# Side-chain changes in a minibinder against an HxlR family regulator

The target was a DNA-binding HxlR family transcriptional regulator/putative sterol carrier protein from Actinomycetes, possibly a single domain of it: MSGMRSYGDPCGVARGLDVIGERWALLVVRDLLLGPKRFNDLHAGLSGVSPNVLTQRLRDLTEHGVVQRRDLPPPTRVRLYELTDRGRALEPLVLHLGRWGSQTATAPDGLLGIDSILLSIKAGFDPTRAAYLHGIYELHIDADTYFIEVTDDSLHISRDSAPTPPHATLTTDLDTLRAICDHQITPAAAVDSGSLHLGGDEHAKQRLTDLLLASFMPAPQPADMP

The starting design was an 88-residue minibinder: MKKETEEKIEKLIQKFKNEGNKDAVADLEEAVKYYKKSGGNDDVSSPFAIFVLDYHPFLEEEILKVIYNLLPEGSYSRKIVEMYLKSR

Here is the predicted structure of the unmutated complex.
Amino acid sequence: MSGMRSYGDPCGVARGLDVIGERWALLVVRDLLLGPKRFNDLHAGLSGVSPNVLTQRLRDLTEHGVVQRRDLPPPTRVRLYELTDRGRALEPLVLHLGRWGSQTATAPDGLLGIDSILLSIKAGFDPTRAAYLHGIYELHIDADTYFIEVTDDSLHISRDSAPTPPHATLTTDLDTLRAICDHQITPAAAVDSGSLHLGGDEHAKQRLTDLLLASFMPAPQPADMP
Amino acid sequence: MKKETEEKIEKLIQKFKNEGNKDAVADLEEAVKYYKKSGGNDDVSSPFAIFVLDYHPFLEEEILKVIYNLLPEGSYSRKIVEMYLKSR
Repeated sequence: MSGMRSYGDPCGVARGLDVIGERWALLVVRDLLLGPKRFNDLHAGLSGVSPNVLTQRLRDLTEHGVVQRRDLPPPTRVRLYELTDRGRALEPLVLHLGRWGSQTATAPDGLLGIDSILLSIKAGFDPTRAAYLHGIYELHIDADTYFIEVTDDSLHISRDSAPTPPHATLTTDLDTLRAICDHQITPAAAVDSGSLHLGGDEHAKQRLTDLLLASFMPAPQPADMP
Repeated sequence: MKKETEEKIEKLIQKFKNEGNKDAVADLEEAVKYYKKSGGNDDVSSPFAIFVLDYHPFLEEEILKVIYNLLPEGSYSRKIVEMYLKSR
């Protein structure tokens, strides 16, 4: 049932790769970082993976204690996949790999998935701005709800309703978010056109806007550095 | 799709409708639509197999057998459904 042979190498890196080194495996972890998903949602988010390959990856990750199954009771009656604590511990690796991989000169033609877009906010978060950005923000993207919580030095994102009333809300769709990420439209222009709506406290709306801009801005140019 | 099979799938759709499981209803309806369009010959990414992967803990053995027989002989999709039948 495994699509990958062991390296037979006791080094922690090699042992880690024995678990997560197969094609698609770490991308499954990436797409579960923000919360559980059913098989169909995982499959839809991983362009080009066949159901049989995805089934094998989920089985392997489950056998290694990275993923676990959860069966929802009526009326929703569905099997969900979610990360275990061991699986969630891979988040720093996934975020670092994303930052490293983004330095590749040529981007492929594909479209960013929602998990990739939201995780880029987490990956690009500057902890020195945490005091300014402090708060809870709720994002309604298509049919899904996420919240972002910024605390003293960290940013948390989850596919869930905010645990307390959010300071600001954002309502949009995936195509609009992609356009902002690709610099095809500014957040302000999206608000003016009605494709993005901000609600809540005016200062919190500005903080949320600033968070999005900082997350999707190009890296500073060398000429811009003193 | 045979008349008897279609009736069993429609009964399942109605059961999920009565339970208020909108996602399961939408997924099953799409699987039937896709099957009728393709003539049942698609192996990769079969909507019926994906439906089983999402919902198999909640499906009666009879329904799993019906879906098994809809899937192409020798396909990975059919092998997946077979595994859940054997675990019963």

All structures and binding effects described here were computed, and none was measured.

The site on the target had a helical portion (F39, N40, H43, P51, N52, T55 and R59) and a portion made of strands (D71 and R79) and loops (R38, L72 and P75 through V78). It offered several arginines, some nonpolar surface and exposed backbone groups.

The binder's helix 3 supplied most of the starting contacts, through I50 and L53 to F58. Binder residues E19 and D27 formed salt bridges with target R77 and R38, respectively. Each variant was compared with the reference, meaning the best design up to that point.

1. P57S, in binder helix 3, was predicted to diminish binding greatly. The proline had rested against target D71, and with serine the binder could not be placed with confidence. The rigid ring may have supplied both a packing surface and a local backbone shape that serine could not reproduce. The starting design remained the reference.

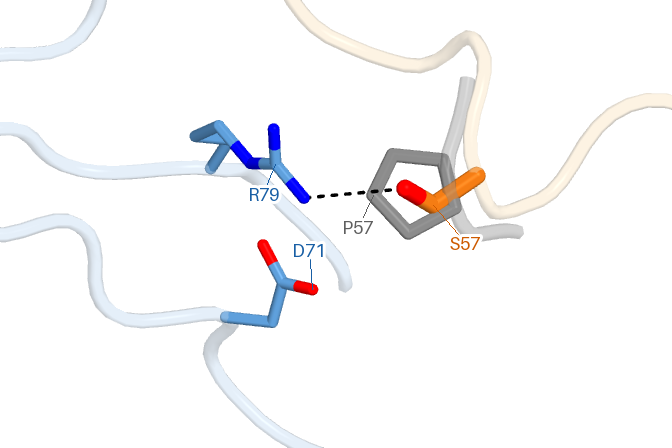
P57S is shown near target D71 and R79, with the old side chain in gray, the new one in orange and target residues in blue. In every panel, a dashed line is a polar contact in that particular model; the description keeps to bonds found in a majority of the models.

2. S45V, in a binder loop, gave a much poorer predicted binder. Serine had lain against target P51, whereas the valine variant had no reliable bound arrangement. Valine branches close to the backbone and lacks a hydroxyl, so it may have suited this loop less well than a small polar residue.

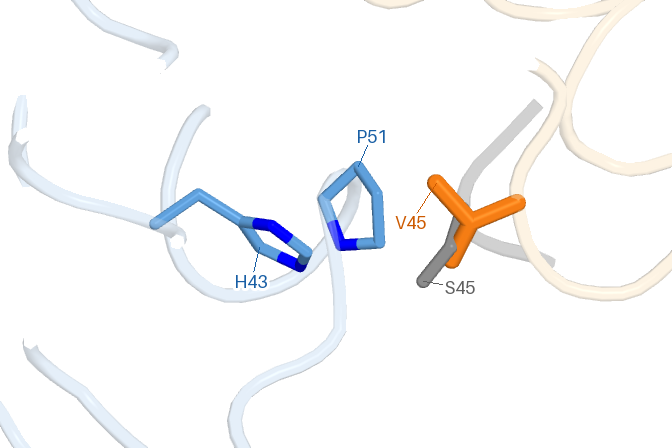
S45V is shown beside target H43 and P51.

3. Y76P, in binder helix 5, was expected to help. Tyrosine had packed against target N52; proline hardly reached it, and binder I80 took up the contact. Removing the large ring perhaps let the helix settle differently against the target. This variant became the reference.

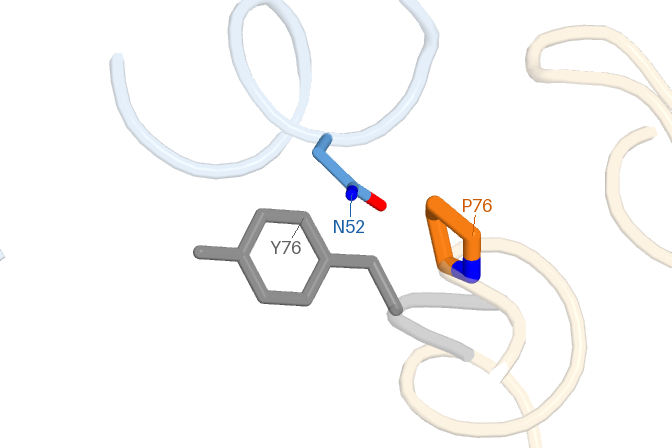
Y76P is shown with target N52.

4. H56K, in helix 3, was expected to hurt badly. Histidine had hydrogen-bonded to target R79 at the start but only grazed it in the current reference, and lysine made no lasting target contact. So small a loss hardly explained the result, although a positive charge near an arginine may have been unfavorable.

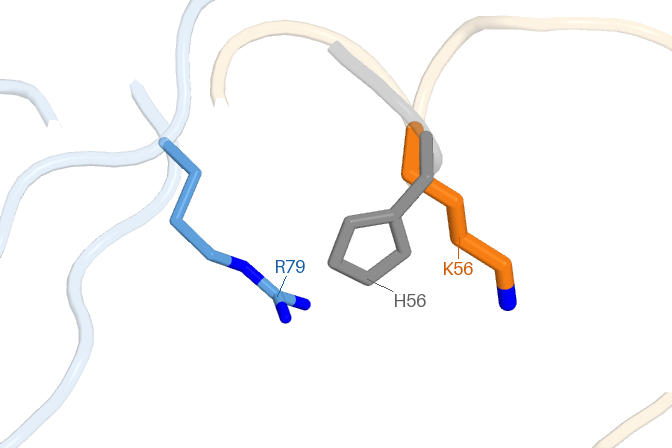
H56K is shown with target R79.

5. P76T left predicted binding about the same. Threonine restored packing between this helix 5 position and target N52, while binder I80 lost its contact there. The two changes may have offset each other, which suggested that proline itself was not essential. The reference kept P76.

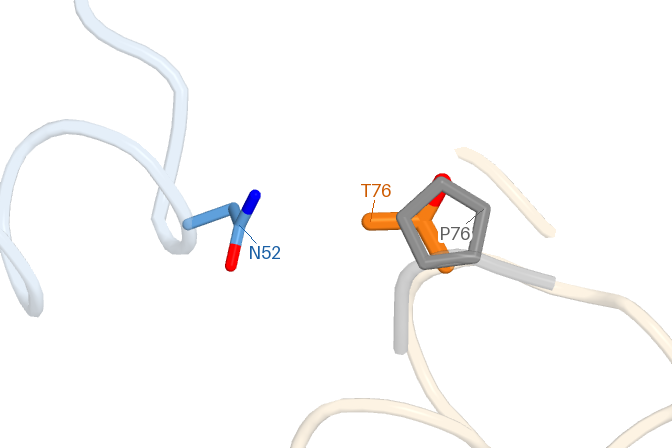
P76T is shown next to target N52.

6. S87E, near the end of helix 5, was predicted to boost binding. Neither serine nor glutamate held a steady contact with the target, so the contacts did not explain the gain. Added negative charge plausibly complemented the arginine-rich site from a distance. E87 joined P76 in the reference.

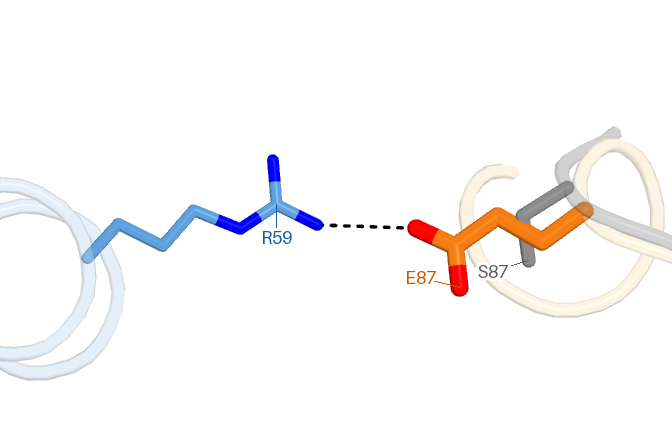
S87E is shown with target R59.

7. N21Q in a loop and D27L in helix 2 together made a far poorer predicted binder. N21 had hydrogen-bonded to the backbone of target P75 and R77 and packed against P75 and T76. The longer glutamine bonded to the backbone of P75 and T76 and packed only against T76. Leucine gave up the D27 salt bridge to target R38 and merely brushed N40. Elsewhere, binder D23 met R38 and binder H56 bonded to R79, while binder D54 lost its packing against V78. The lost charge pair was a plausible cost, but neither mutation was tried alone.

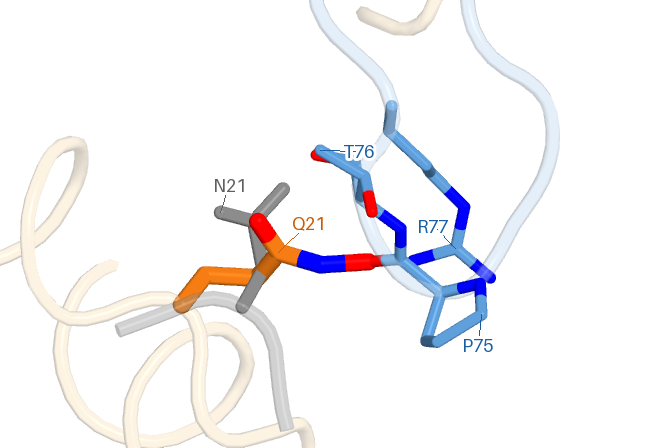
N21Q is shown with target P75, T76 and R77.

8. Y84F, in helix 5, made no appreciable difference to predicted binding. Tyrosine had no persistent target contact, phenylalanine only skimmed target R59, and binder S45 lost its packing against target P51. The tyrosine hydroxyl apparently mattered little, and the reference was unchanged.

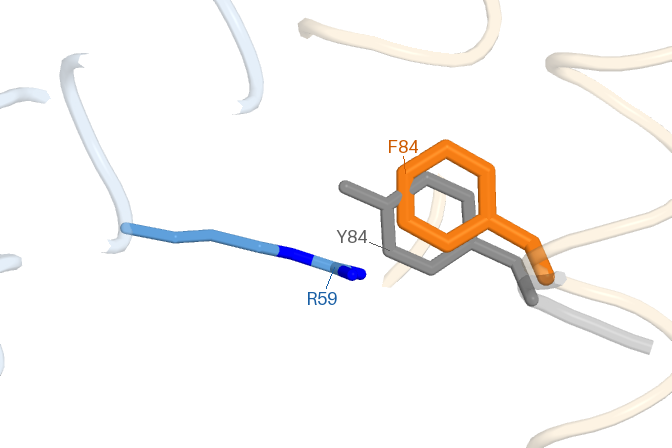
Y84F is shown with target R59.

9. N21Y was predicted to diminish binding sharply. Tyrosine leaned on target R77 but lost asparagine's hydrogen bonds to the P75 and R77 backbone, along with its packing against P75 and T76. An aromatic ring seemed a poor substitute for a short amide that could pair with exposed backbone.

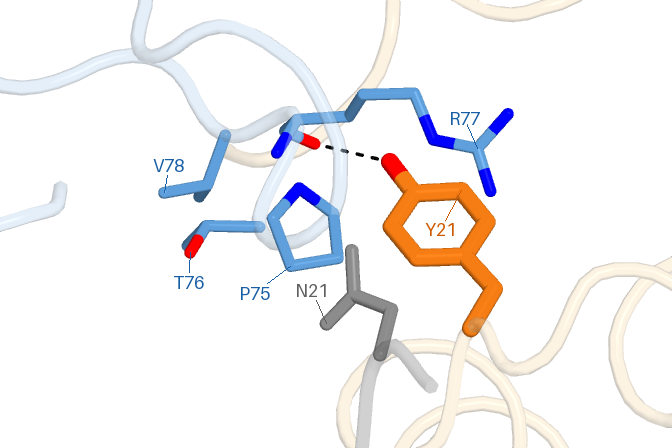
N21Y is shown beside target P75, T76, R77 and V78.

10. F58W in helix 3, combined with E87L in helix 5, gave a poorer predicted binder. Tryptophan kept phenylalanine's contacts with target D71, R77 and V78 and added R79, but neighboring binder P57 lost its packing against D71 and R79. Position 87 had no stable target contact with either side chain. The larger ring may have displaced P57, or losing the negative charge may have been costly; the pair could not distinguish these possibilities.

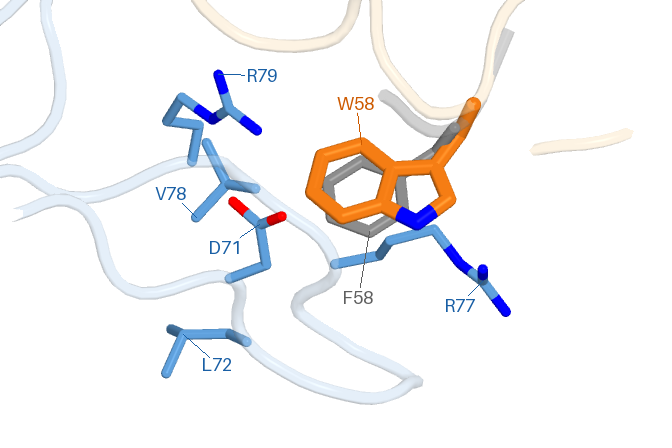
F58W is shown among target D71, L72, R77, V78 and R79.

11. D54R, in helix 3, was expected to hurt severely. Aspartate had formed a salt bridge with target R38, hydrogen-bonded to the backbone of F39 and N40, and packed against R38 and V78, while its own backbone bonded to that of R79. With arginine, no dependable complex emerged. A carboxylate can accept hydrogen bonds from backbone NH groups while pairing with an arginine, and a long, positive side chain probably defeated both roles.

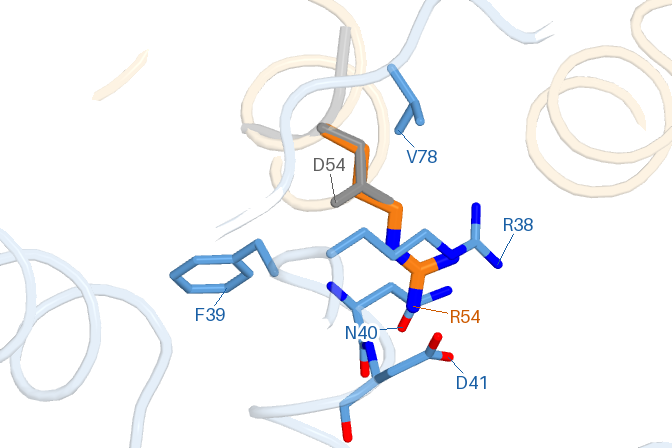
D54R, laid onto the earlier design's pose, is shown with target R38, F39, N40, D41 and V78.

12. S45F was predicted to diminish binding. Phenylalanine sat against target P51 just as serine had, so the contacts offered no clear cause. Together with S45V, this suggested that the loop preferred a small polar residue, although bulk alone could not explain why the smaller valine had been the greater setback.

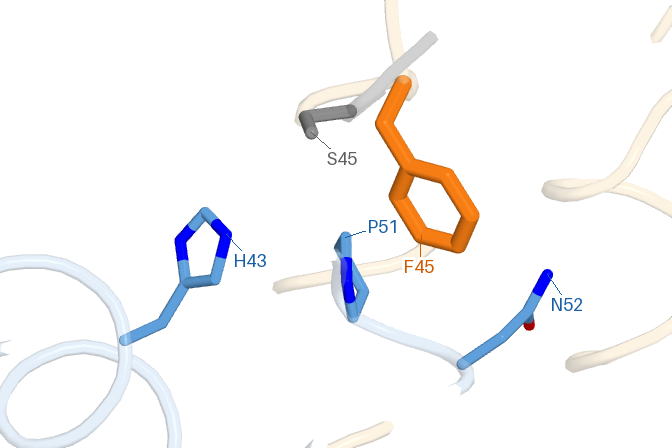
S45F is shown with target H43, P51 and N52.

13. N21T produced a much poorer predicted binder. Threonine retained the packing and backbone hydrogen bond at target P75 and still bonded to R77, but the bond to the R77 backbone and the packing against T76 were gone. Across the replacements tried here, the likeliest reading was that asparagine had the particular reach and geometry to bridge the P75 and R77 backbone.

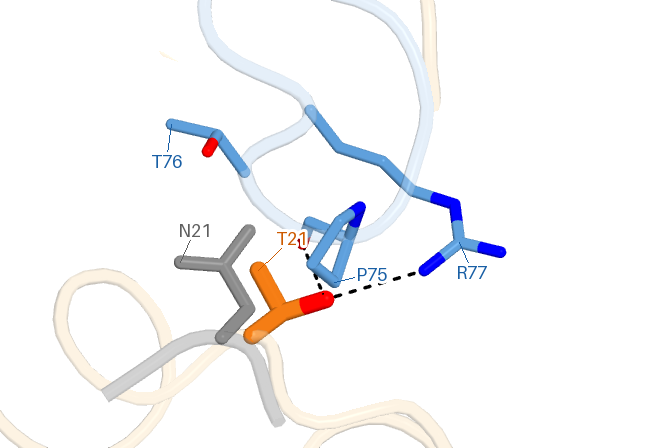
N21T is shown alongside target P75, T76 and R77.

14. I50A, in helix 3, was expected to hurt considerably. In the reference, isoleucine packed against target N40, whereas alanine reached it through a backbone hydrogen bond. Binder D54 gained packing and a hydrogen bond with N40, and binder S45 lost contact with target P51. The new interactions apparently could not make up for the missing nonpolar bulk.

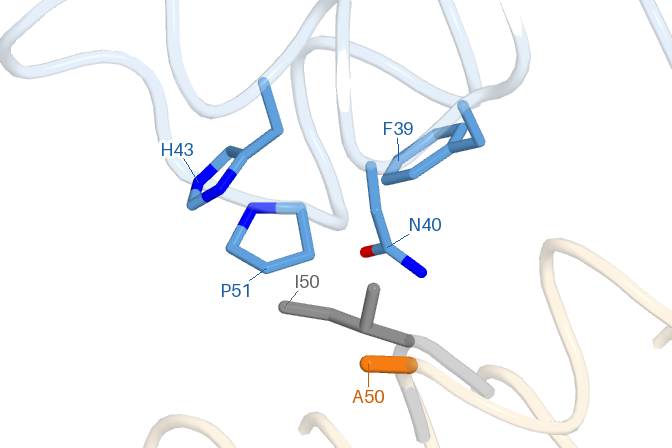
I50A is shown with target F39, N40, H43 and P51.

15. V44G in a loop, together with I50M in helix 3, gave a better predicted binder. Position 44 scarcely met target P51 before or after. Methionine, however, spread across target F39, N40, H43 and P51, where the reference's isoleucine had engaged only N40. Binder D54 gained packing and a hydrogen bond with N40, and binder M83 settled against target T55. A long, flexible side chain plausibly fitted this patch better, but glycine may also have helped by loosening the loop. Neither mutation was isolated, and both were kept.

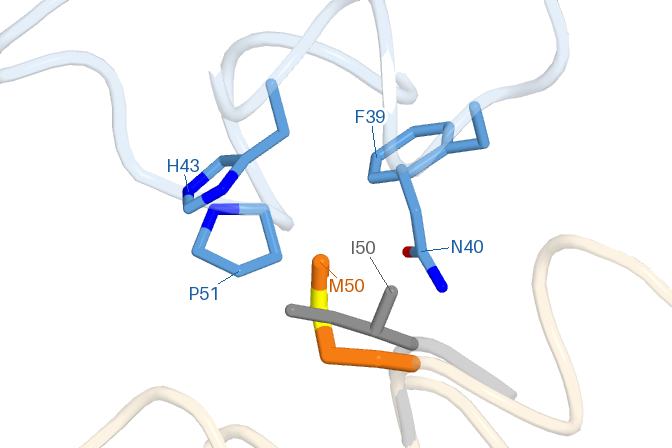
I50M is shown with target F39, N40, H43 and P51.

The best design overall carried V44G, I50M, Y76P and S87E. It was a far better predicted binder than the start, and its interface was modelled with confidence.

Its sequence was: MKKETEEKIEKLIQKFKNEGNKDAVADLEEAVKYYKKSGGNDDGSSPFAMFVLDYHPFLEEEILKVIYNLLPEGSPSRKIVEMYLKER

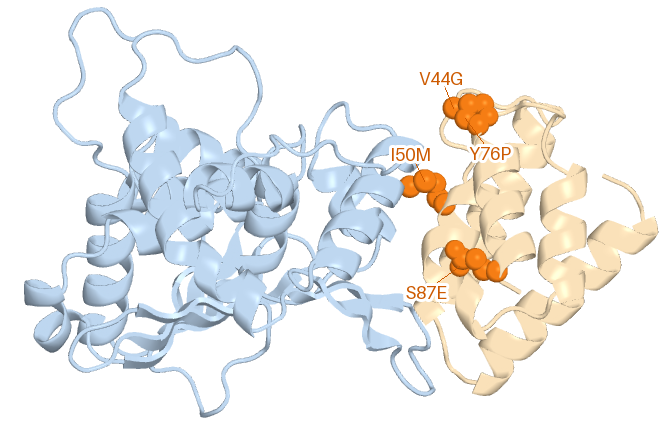
The whole final complex is shown with the target in pale blue, the binder in pale orange and the side chains that differ from the start as orange spheres.

The predictions favored an interface centered on binder helix 3. D54 supplied a short acidic side chain for target R38 and the F39 and N40 backbone. Position 50 called for nonpolar bulk, with methionine covering the surface from target F39 to P51, while P57 and F58 packed around target D71 and R77 to R79. Binder L53 against target F39, Y55 against R38, R77 and V78, and E19 paired with R77 also belonged to the final interface, though none was varied.

Around that core, the predictions favored asparagine at binder position 21 for the target's loop backbone, serine at 45, histidine at 56, and a compact residue such as proline or threonine at 76. Acidic side chains appeared to suit the target's arginines: binder D27 paired with R38, and E87 formed a salt bridge with R59 in the final model, although it had none when introduced. The changes to avoid, by these predictions, were positive charge at 54 or 56, hydrophobic replacements at 45, trimming 50 to alanine, serine at 57, and swaps at 21 that gave up its backbone hydrogen bonds to the target.